The starting design is an 81-residue minibinder that sits against its target, a nucleic-acid-binding protein, mainly through a helix and a strand. All structures and binding effects here are computed rather than measured.

Target: MSKDNDTFIPPIRPPRNSRYGEPSPELMKRLQQVTPELFAEFLMSKNAAQFCISCGFTKLTMSENGVYNGAKTPENYDSLSQIDQEKFAADNTLWYVTPVFVNTHTKIRLADVEYKINCPNCGHISIYRARPVVAWIEENRKECKNESD

Starting design: HTRSLRYEDLSGERQRQIRRWHPIGLLILRIRLRESREERGLPPGPINFDMEAEIFEVDGNLVLVLNVTNPEGRELTFIFN

Backbone model:
């Protein structure tokens, strides 16, 4: 390990293919509502299997995205205790289920979004469209108003 | 519009921002991976993972993405914006 200040050395990446579509900020805000906990609640509310339909294993996994608003990092962050740093970081991170974008050669719509649930025992993958769970969350959990107001 | 950036090409101010975000990201990732390990009933132990960092400009704003895989193949993506 380098003896220095945790020097960041990023890997070299080629430019991304500009033909891939990206979700709008509005779509991303809707997708960020889908936490692993809410997705599990949604499936339970629909009597969907909470276990692998291939092998019966009960501990399924999903990929997760975490989002941190770096603009809110306080100037004195480095002066905080480790406990306070952990609390601040945890309190300002939003975790949501990783959306899978299909049909990426066009503008990405909610209909182009899926979720994968993986069985670590047998490798079975269940795929769910995003629209039902997003609609369920927006109807039943929280009334979201336009944040710009 | 999203474009990939290289750390070496960033302004000093943007490099400083990435250096500020990176340790925070490592802390958050260690916490989340430990929580995931506990949820699966695994004993406490060292948190090992592979990480790939990517830097983007999205609509003029700097974005850092950390893509993380543990030895069991679990994937996490962590995004600073």
């Amino acid at each position: 390990m380098s003896k220095d200040n945790d020097t960041f050395i990023p890997p070299i990446r080629p430019p991304r293919n500009s033909r891939y579509g990206e979700p709008s900020p509005e779509l991303m805000k809707r997708l960020q509502q889908v936490t692993p906990e809410l997705f599990a609640e949604f499936l339970m509310s629909k009597n969907a299997a909470q276990f692998c339909i291939s092998c019966g294993f009960t501990k399924l996994t999903m990929s997760e995205n975490g989002v941190y608003n770096g603009a809110k990092t306080p100037e004195n962050y480095d002066s905080l205790s480790q406990i306070d740093q952990e609390k601040f970081a945890a309190d300002n991170t939003l975790w949501y289920v990783t959306p899978v974008f299909v049909n990426t050669h066009t503008k990405i719509r909610l209909a182009d979004v899926e979720y994968k649930i993986n069985c670590p025992n047998c490798g079975h993958i269940s795929i769910y469209r995003a629209r039902p769970v997003v609609a369920w969350i927006e109807e039943n959990r929280k009334e979201c108003k336009n944040e710009s107001d | 519009h999203t474009r990939s950036l290289r750390y070496e090409d960033l302004s000093g101010e943007r490099q400083r921002q990435i250096r500020r975000w990176h340790p925070i990201g490592l802390l958050i990732l260690r916490i989340r991976l430990r929580e995931s390990r506990e949820e699966r009933g695994l004993p406490p132990g060292p948190i090992n993972f592979d990480m790939e960092a990517e830097i983007f400009e999205v609509d003029g704003n700097l974005v850092l993405v950390l893509n993380v895989t543990n030895p069991e193949g679990r994937e996490l993506t962590f995004i600073f914006n």

Binder strand 4 pairs with the target strand around E64 to Y68 through backbone hydrogen bonds. On binder helix 1, I24 and I28 rest against target Y68, while R32 forms a salt bridge with target E64. Outlying contacts reach target F8 and R13. Each mutant is made from the current lead, initially this design, and compared with it.

## Mutant 1: Y7S

Does Y7S confer improved recognition of the target?

Result: No; predicted recognition is about the same. The binder's loop tyrosine lies against target F8, and the small serine gives up that apparently dispensable contact. The lead stays.

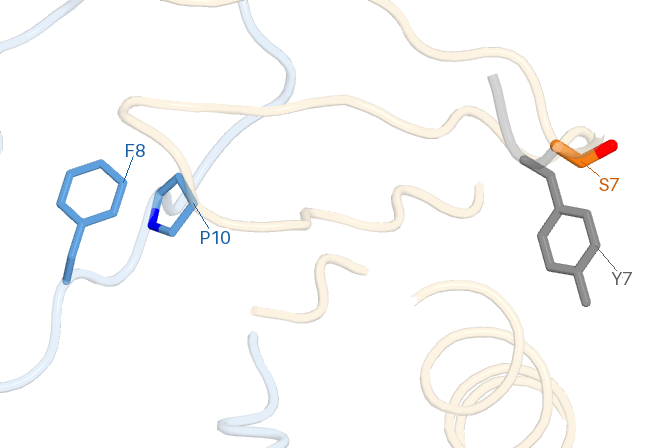
Y7S near target F8 and P10, with the old side chain gray, the new one orange and target residues blue. Here and below, any dashes link polar atoms that lie close in one sampled model; only those that persist from model to model count as bonds in the text.

## Mutant 2: E52Q and L76M

Do E52Q and L76M leave binding intact?

Result: Yes, predicted binding is essentially untouched. On strand 2, neutral glutamine loses the salt bridge to target R13. On strand 4, methionine keeps leucine's contact with target E64 and also reaches W95. Neither change is kept.

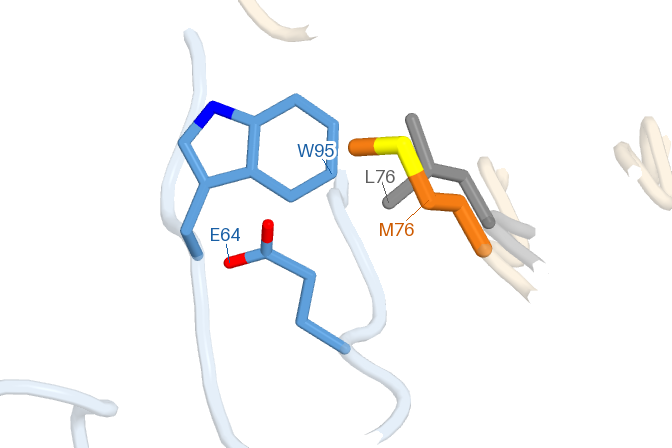
L76M beside target E64 and W95.

## Mutant 3: I31R

Does I31R favour binding or disfavour it?

Result: The prediction favours it, and this mutant becomes the current lead. The helix 1 side chain moves from target E86 to A90, while binder N81 loses its backbone bonds to target Y68 and G70. These contacts do not explain the gain.

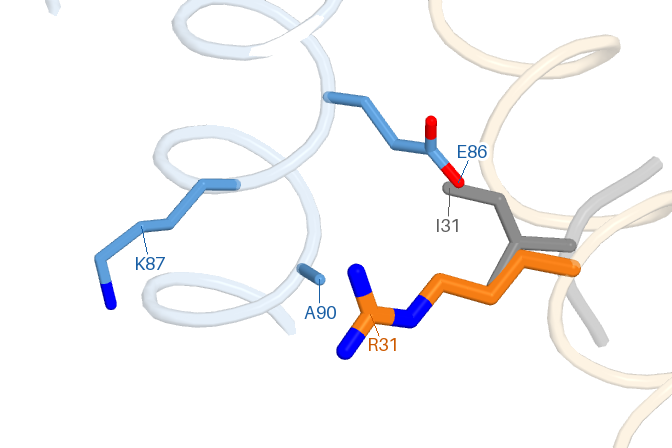
I31R with target E86, K87 and A90.

## Mutant 4: F80I

Is F80I harmful or helpful?

Result: Helpful, as modelled, so it is carried forward. Both side chains touch target Y68, but isoleucine, smaller and well suited to strands, may let strand 4 settle better. Binder N81 regains its backbone bond to target Y68, and binder R20 and W21 meet target P74 and G70.

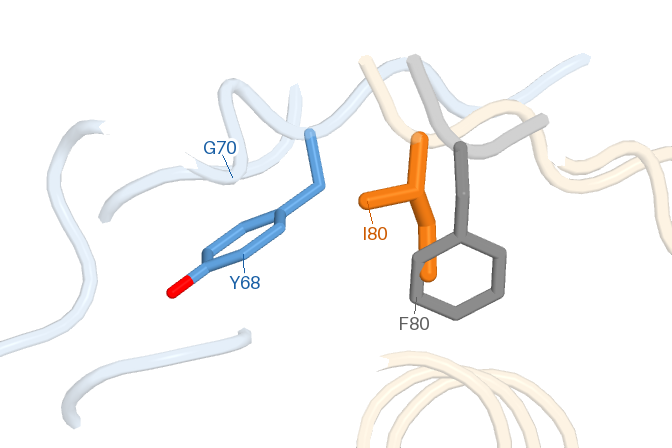
F80I beside target Y68 and G70.

## Mutant 5: Y7S and I24R

Do Y7S and I24R improve recognition?

Result: No, predicted recognition worsens, and both are dropped. Serine loses the loop's contacts with target F8 and P10. Arginine keeps target Y77 and hydrogen-bonds to T73, but leaves Y68, and the binder shifts. Since Y7S alone makes little difference, the likelier cause is placing a charge where isoleucine meets aromatic rings.

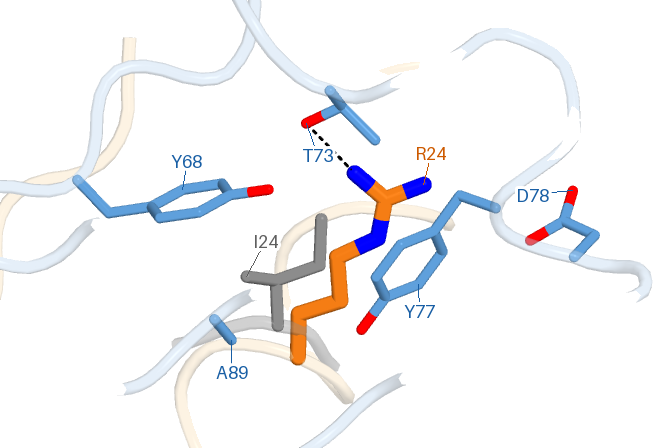
I24R among target Y68, T73 and Y77.

## Mutant 6: E8I and S36K

Do E8I and S36K leave binding intact?

Result: Yes, and they are predicted to improve it, so both join the lead. On helix 1, lysine forms a salt bridge with target E64, where serine has no lasting partner. Binder loop position 8 loses a faint contact with target P10, and the binder repositions, releasing contacts with target F8. The bridge is a plausible contributor, though neither change is tested alone.

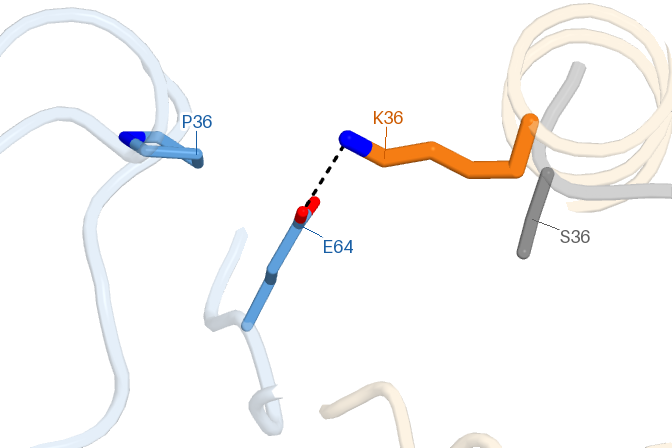
S36K with target P36 and E64.

## Mutant 7: I24Y and E75Y

Do I24Y and E75Y favour binding or disfavour it?

Result: They strongly disfavour it in the prediction and are discarded. In the lead, I24 nestles against target Y68 and Y77, and E75 on strand 4 hydrogen-bonds to target S63. The mutant cannot be placed reliably, so crowding by the new rings is only a guess.

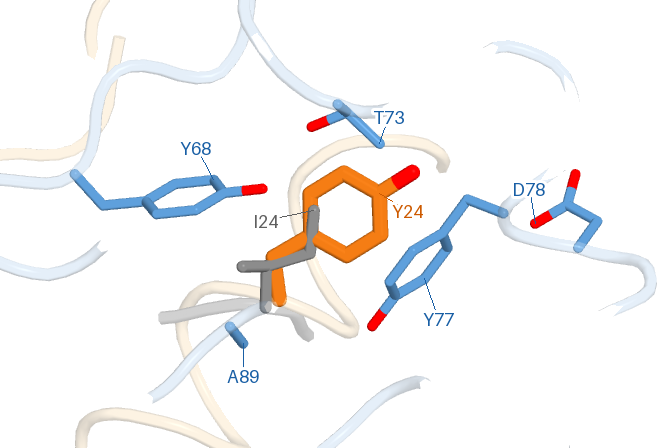
I24Y with target Y68, Y77 and A89.

## Mutant 8: R74D and F78L

Are R74D and F78L harmful or helpful?

Result: Helpful, by computation, and both strand 4 changes are kept. Binder position 74 only grazes target T61 either way. Leucine retains target G66 but gives up phenylalanine's contacts with Y68, T93 and W95. Less bulk might ease strand pairing, but the contacts do not show which change matters.

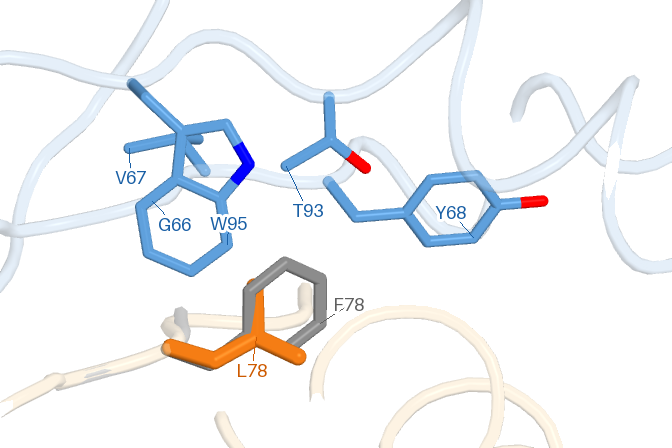
F78L near target G66, Y68, T93 and W95.

## Mutant 9: T77N

Does T77N confer improved recognition?

Result: No; modelled recognition hardly moves, and the lead stands. Asparagine preserves the strand pairing and adds hydrogen bonds to target S63, N65 and T98, while binder E75 loses its bond to S63. Such bonds replace bonds to water, which may limit their value.

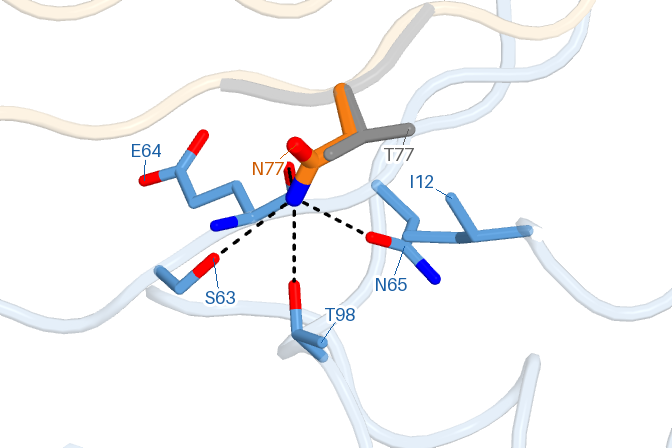
T77N among target S63, N65 and T98.

## Mutant 10: E54L and E72M

Do E54L and E72M leave binding intact?

Result: Yes, computed binding is much the same. Leucine removes strand 2's salt bridge to target R13, suggesting that it contributes little. Binder loop position 72 just brushes target T61 and P120 before and after. Neither change is adopted.

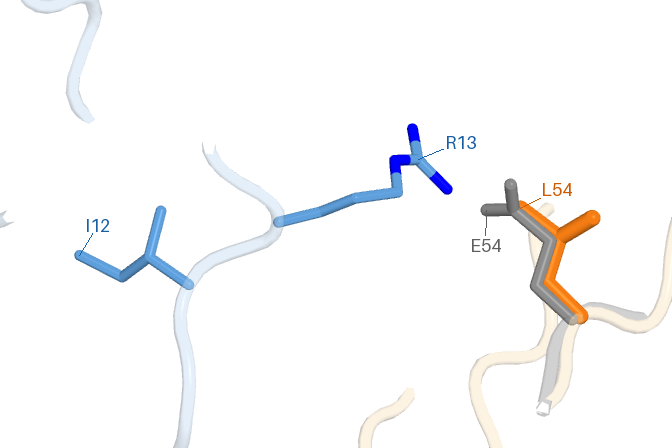
E54L beside target I12 and R13.

## Mutant 11: I24F and K36T

Do I24F and K36T favour binding or disfavour it?

Result: They are predicted to disfavour it greatly, so the lead stays. Phenylalanine extends beyond target Y68 and Y77 to F88 and A89, while threonine loses the bridge to target E64. The binder shifts, breaking its bridges to target E86. Excess bulk, lost charge or both could be responsible.

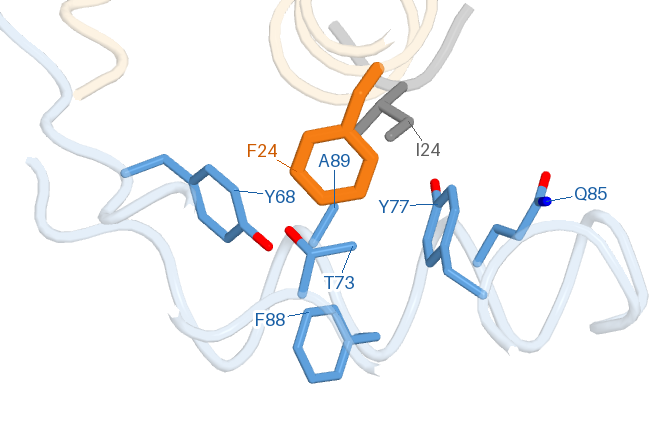
I24F among target Y68, Y77, F88 and A89.

## Mutant 12: T2I and S4R

Are T2I and S4R harmful or helpful?

Result: Neither, according to the prediction, and they are set aside. On strand 1, position 2 trades contact with target P14 for a glancing touch on E22, and position 4 finds no stable partner as serine or arginine. Binder R31 also loses its bridge to target E86.

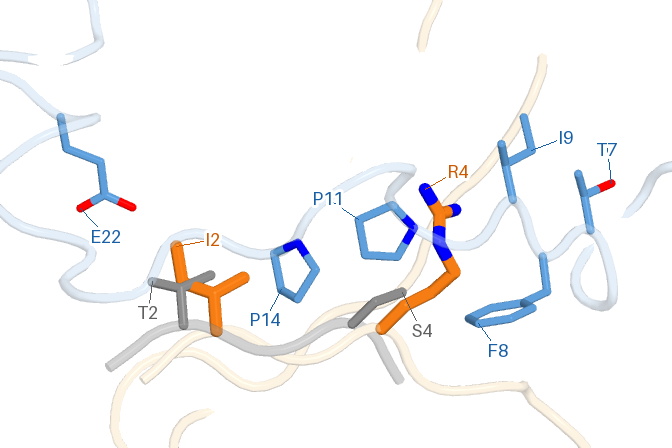
T2I and S4R near target P11, P14 and E22.

## Mutant 13: I79H

Does I79H improve recognition of the target?

Result: No; predicted recognition is essentially unaffected, and isoleucine stays. Histidine swaps target V67 for F8, P10 and N65 while the strand's backbone bonds persist. Lost polar contacts with target E86 and S63 may offset any gain.

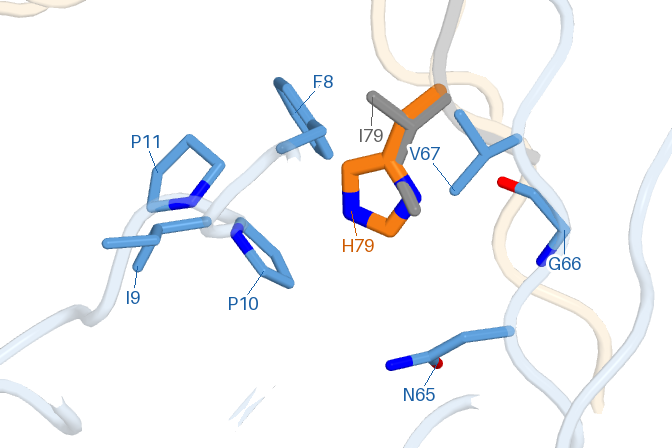
I79H with target F8, P10, N65 and V67.

## Mutant 14: R31I

Does reverting with R31I leave binding intact?

Result: Yes, modelled binding is nearly unchanged, and the lead keeps arginine. Isoleucine still touches target E86 but not A90, and the bridges from binder R31 and R34 to E86 vanish. Arginine's earlier advantage seems to depend on the surrounding design.

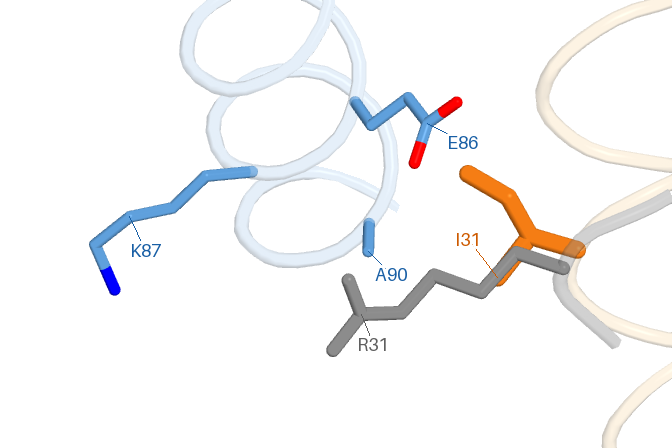
R31I beside target E86 and A90.

## Mutant 15: I79Y

Does I79Y favour binding or disfavour it?

Result: Neither, the prediction suggests, so it is not kept. Tyrosine leaves target V67 for F8, P10, P11 and N65, retaining the backbone bonds to G66 and Y68. As with histidine, the backbone appears to matter more here than the side chain.

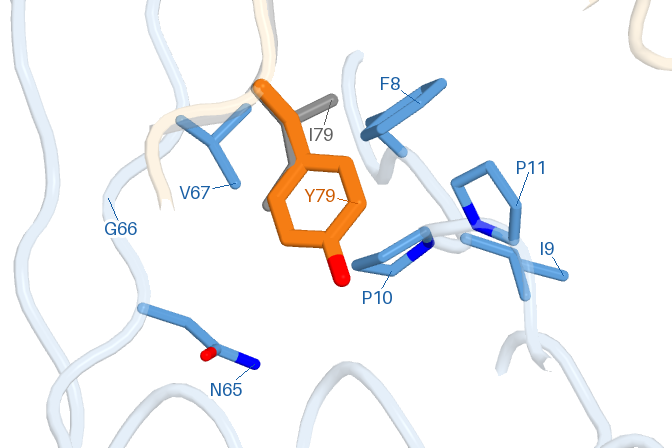
I79Y among target F8, P10, P11 and N65.

## Mutant 16: I28K and E75H

Are I28K and E75H harmful or helpful?

Result: Harmful, as computed, and both are dropped. Binder I28 sits among target Y68, A89, T93 and W95. Lysine finds hydrogen bonds to nearby target backbone but loses W95, and the binder moves. Histidine still touches target S63 without glutamate's hydrogen bond. Burying lysine's charge may be costly, though its effect is not isolated.

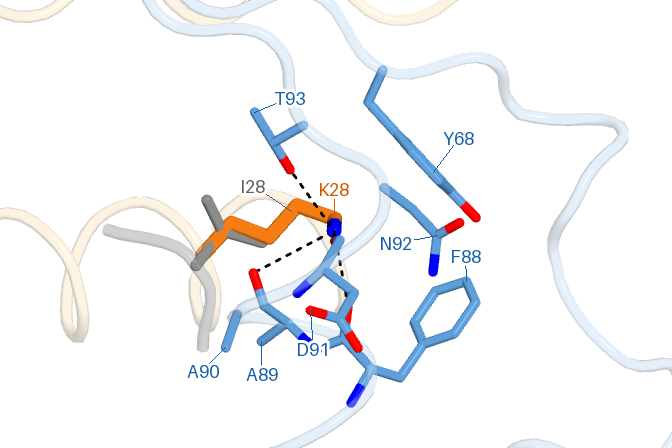
I28K with target Y68, F88, A89, D91 and T93.

## Mutant 17: I28F and L78S

Do I28F and L78S confer improved recognition?

Result: No, predicted recognition worsens sharply, and the lead stands. Phenylalanine meets the same target residues as isoleucine, serine scarcely reaches target G66, and the binder is displaced. An oversized ring, the loss of leucine's nonpolar cover, or both may be to blame.

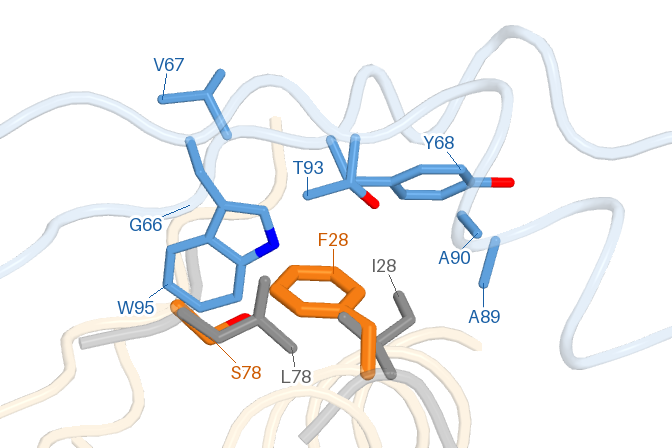
I28F and L78S near target G66, Y68, A89 and W95.

## What the target wants

The best design is mutant 8, which carries E8I, I31R, S36K, R74D, F78L and F80I and is predicted to bind far better than the start.

Final design: HTRSLRYIDLSGERQRQIRRWHPIGLLILRRRLREKREERGLPPGPINFDMEAEIFEVDGNLVLVLNVTNPEGDELTLIIN

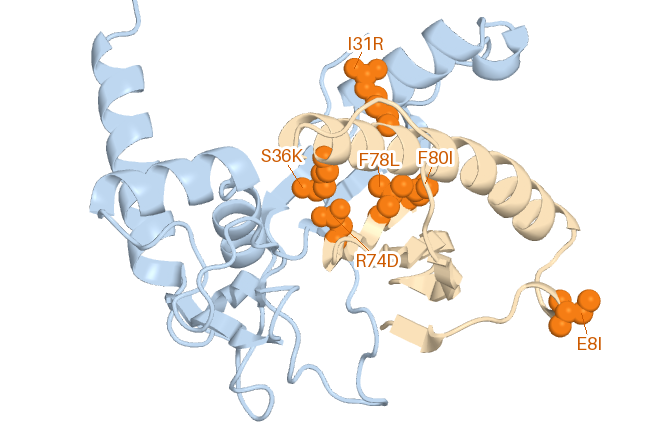
The final complex, with the target pale blue, the binder pale orange and side chains that differ from the start as orange spheres.

The predictions favour a binder strand whose backbone, at positions 75, 77, 79 and 81, pairs along target E64 to G70. Positions 77 and 79 tolerate the alternatives tried. Isoleucine beats phenylalanine at 80, and leucine at 78 belongs to an improving pair.

On the binder helix, they favour compact nonpolar side chains at 24 and 28, against target Y68, Y77, A89 and W95, with positive residues at 32 and 36 facing target E64. Bridges to target R13 and E86, and contacts with F8, appear optional.

Avoid charged or aromatic residues at binder positions 24 and 28: every such mutant fares worse, although each carries a second change. Threonine at 36 and serine at 78 are suspect on the same terms. Fit in this central patch seems to matter more than extra contacts.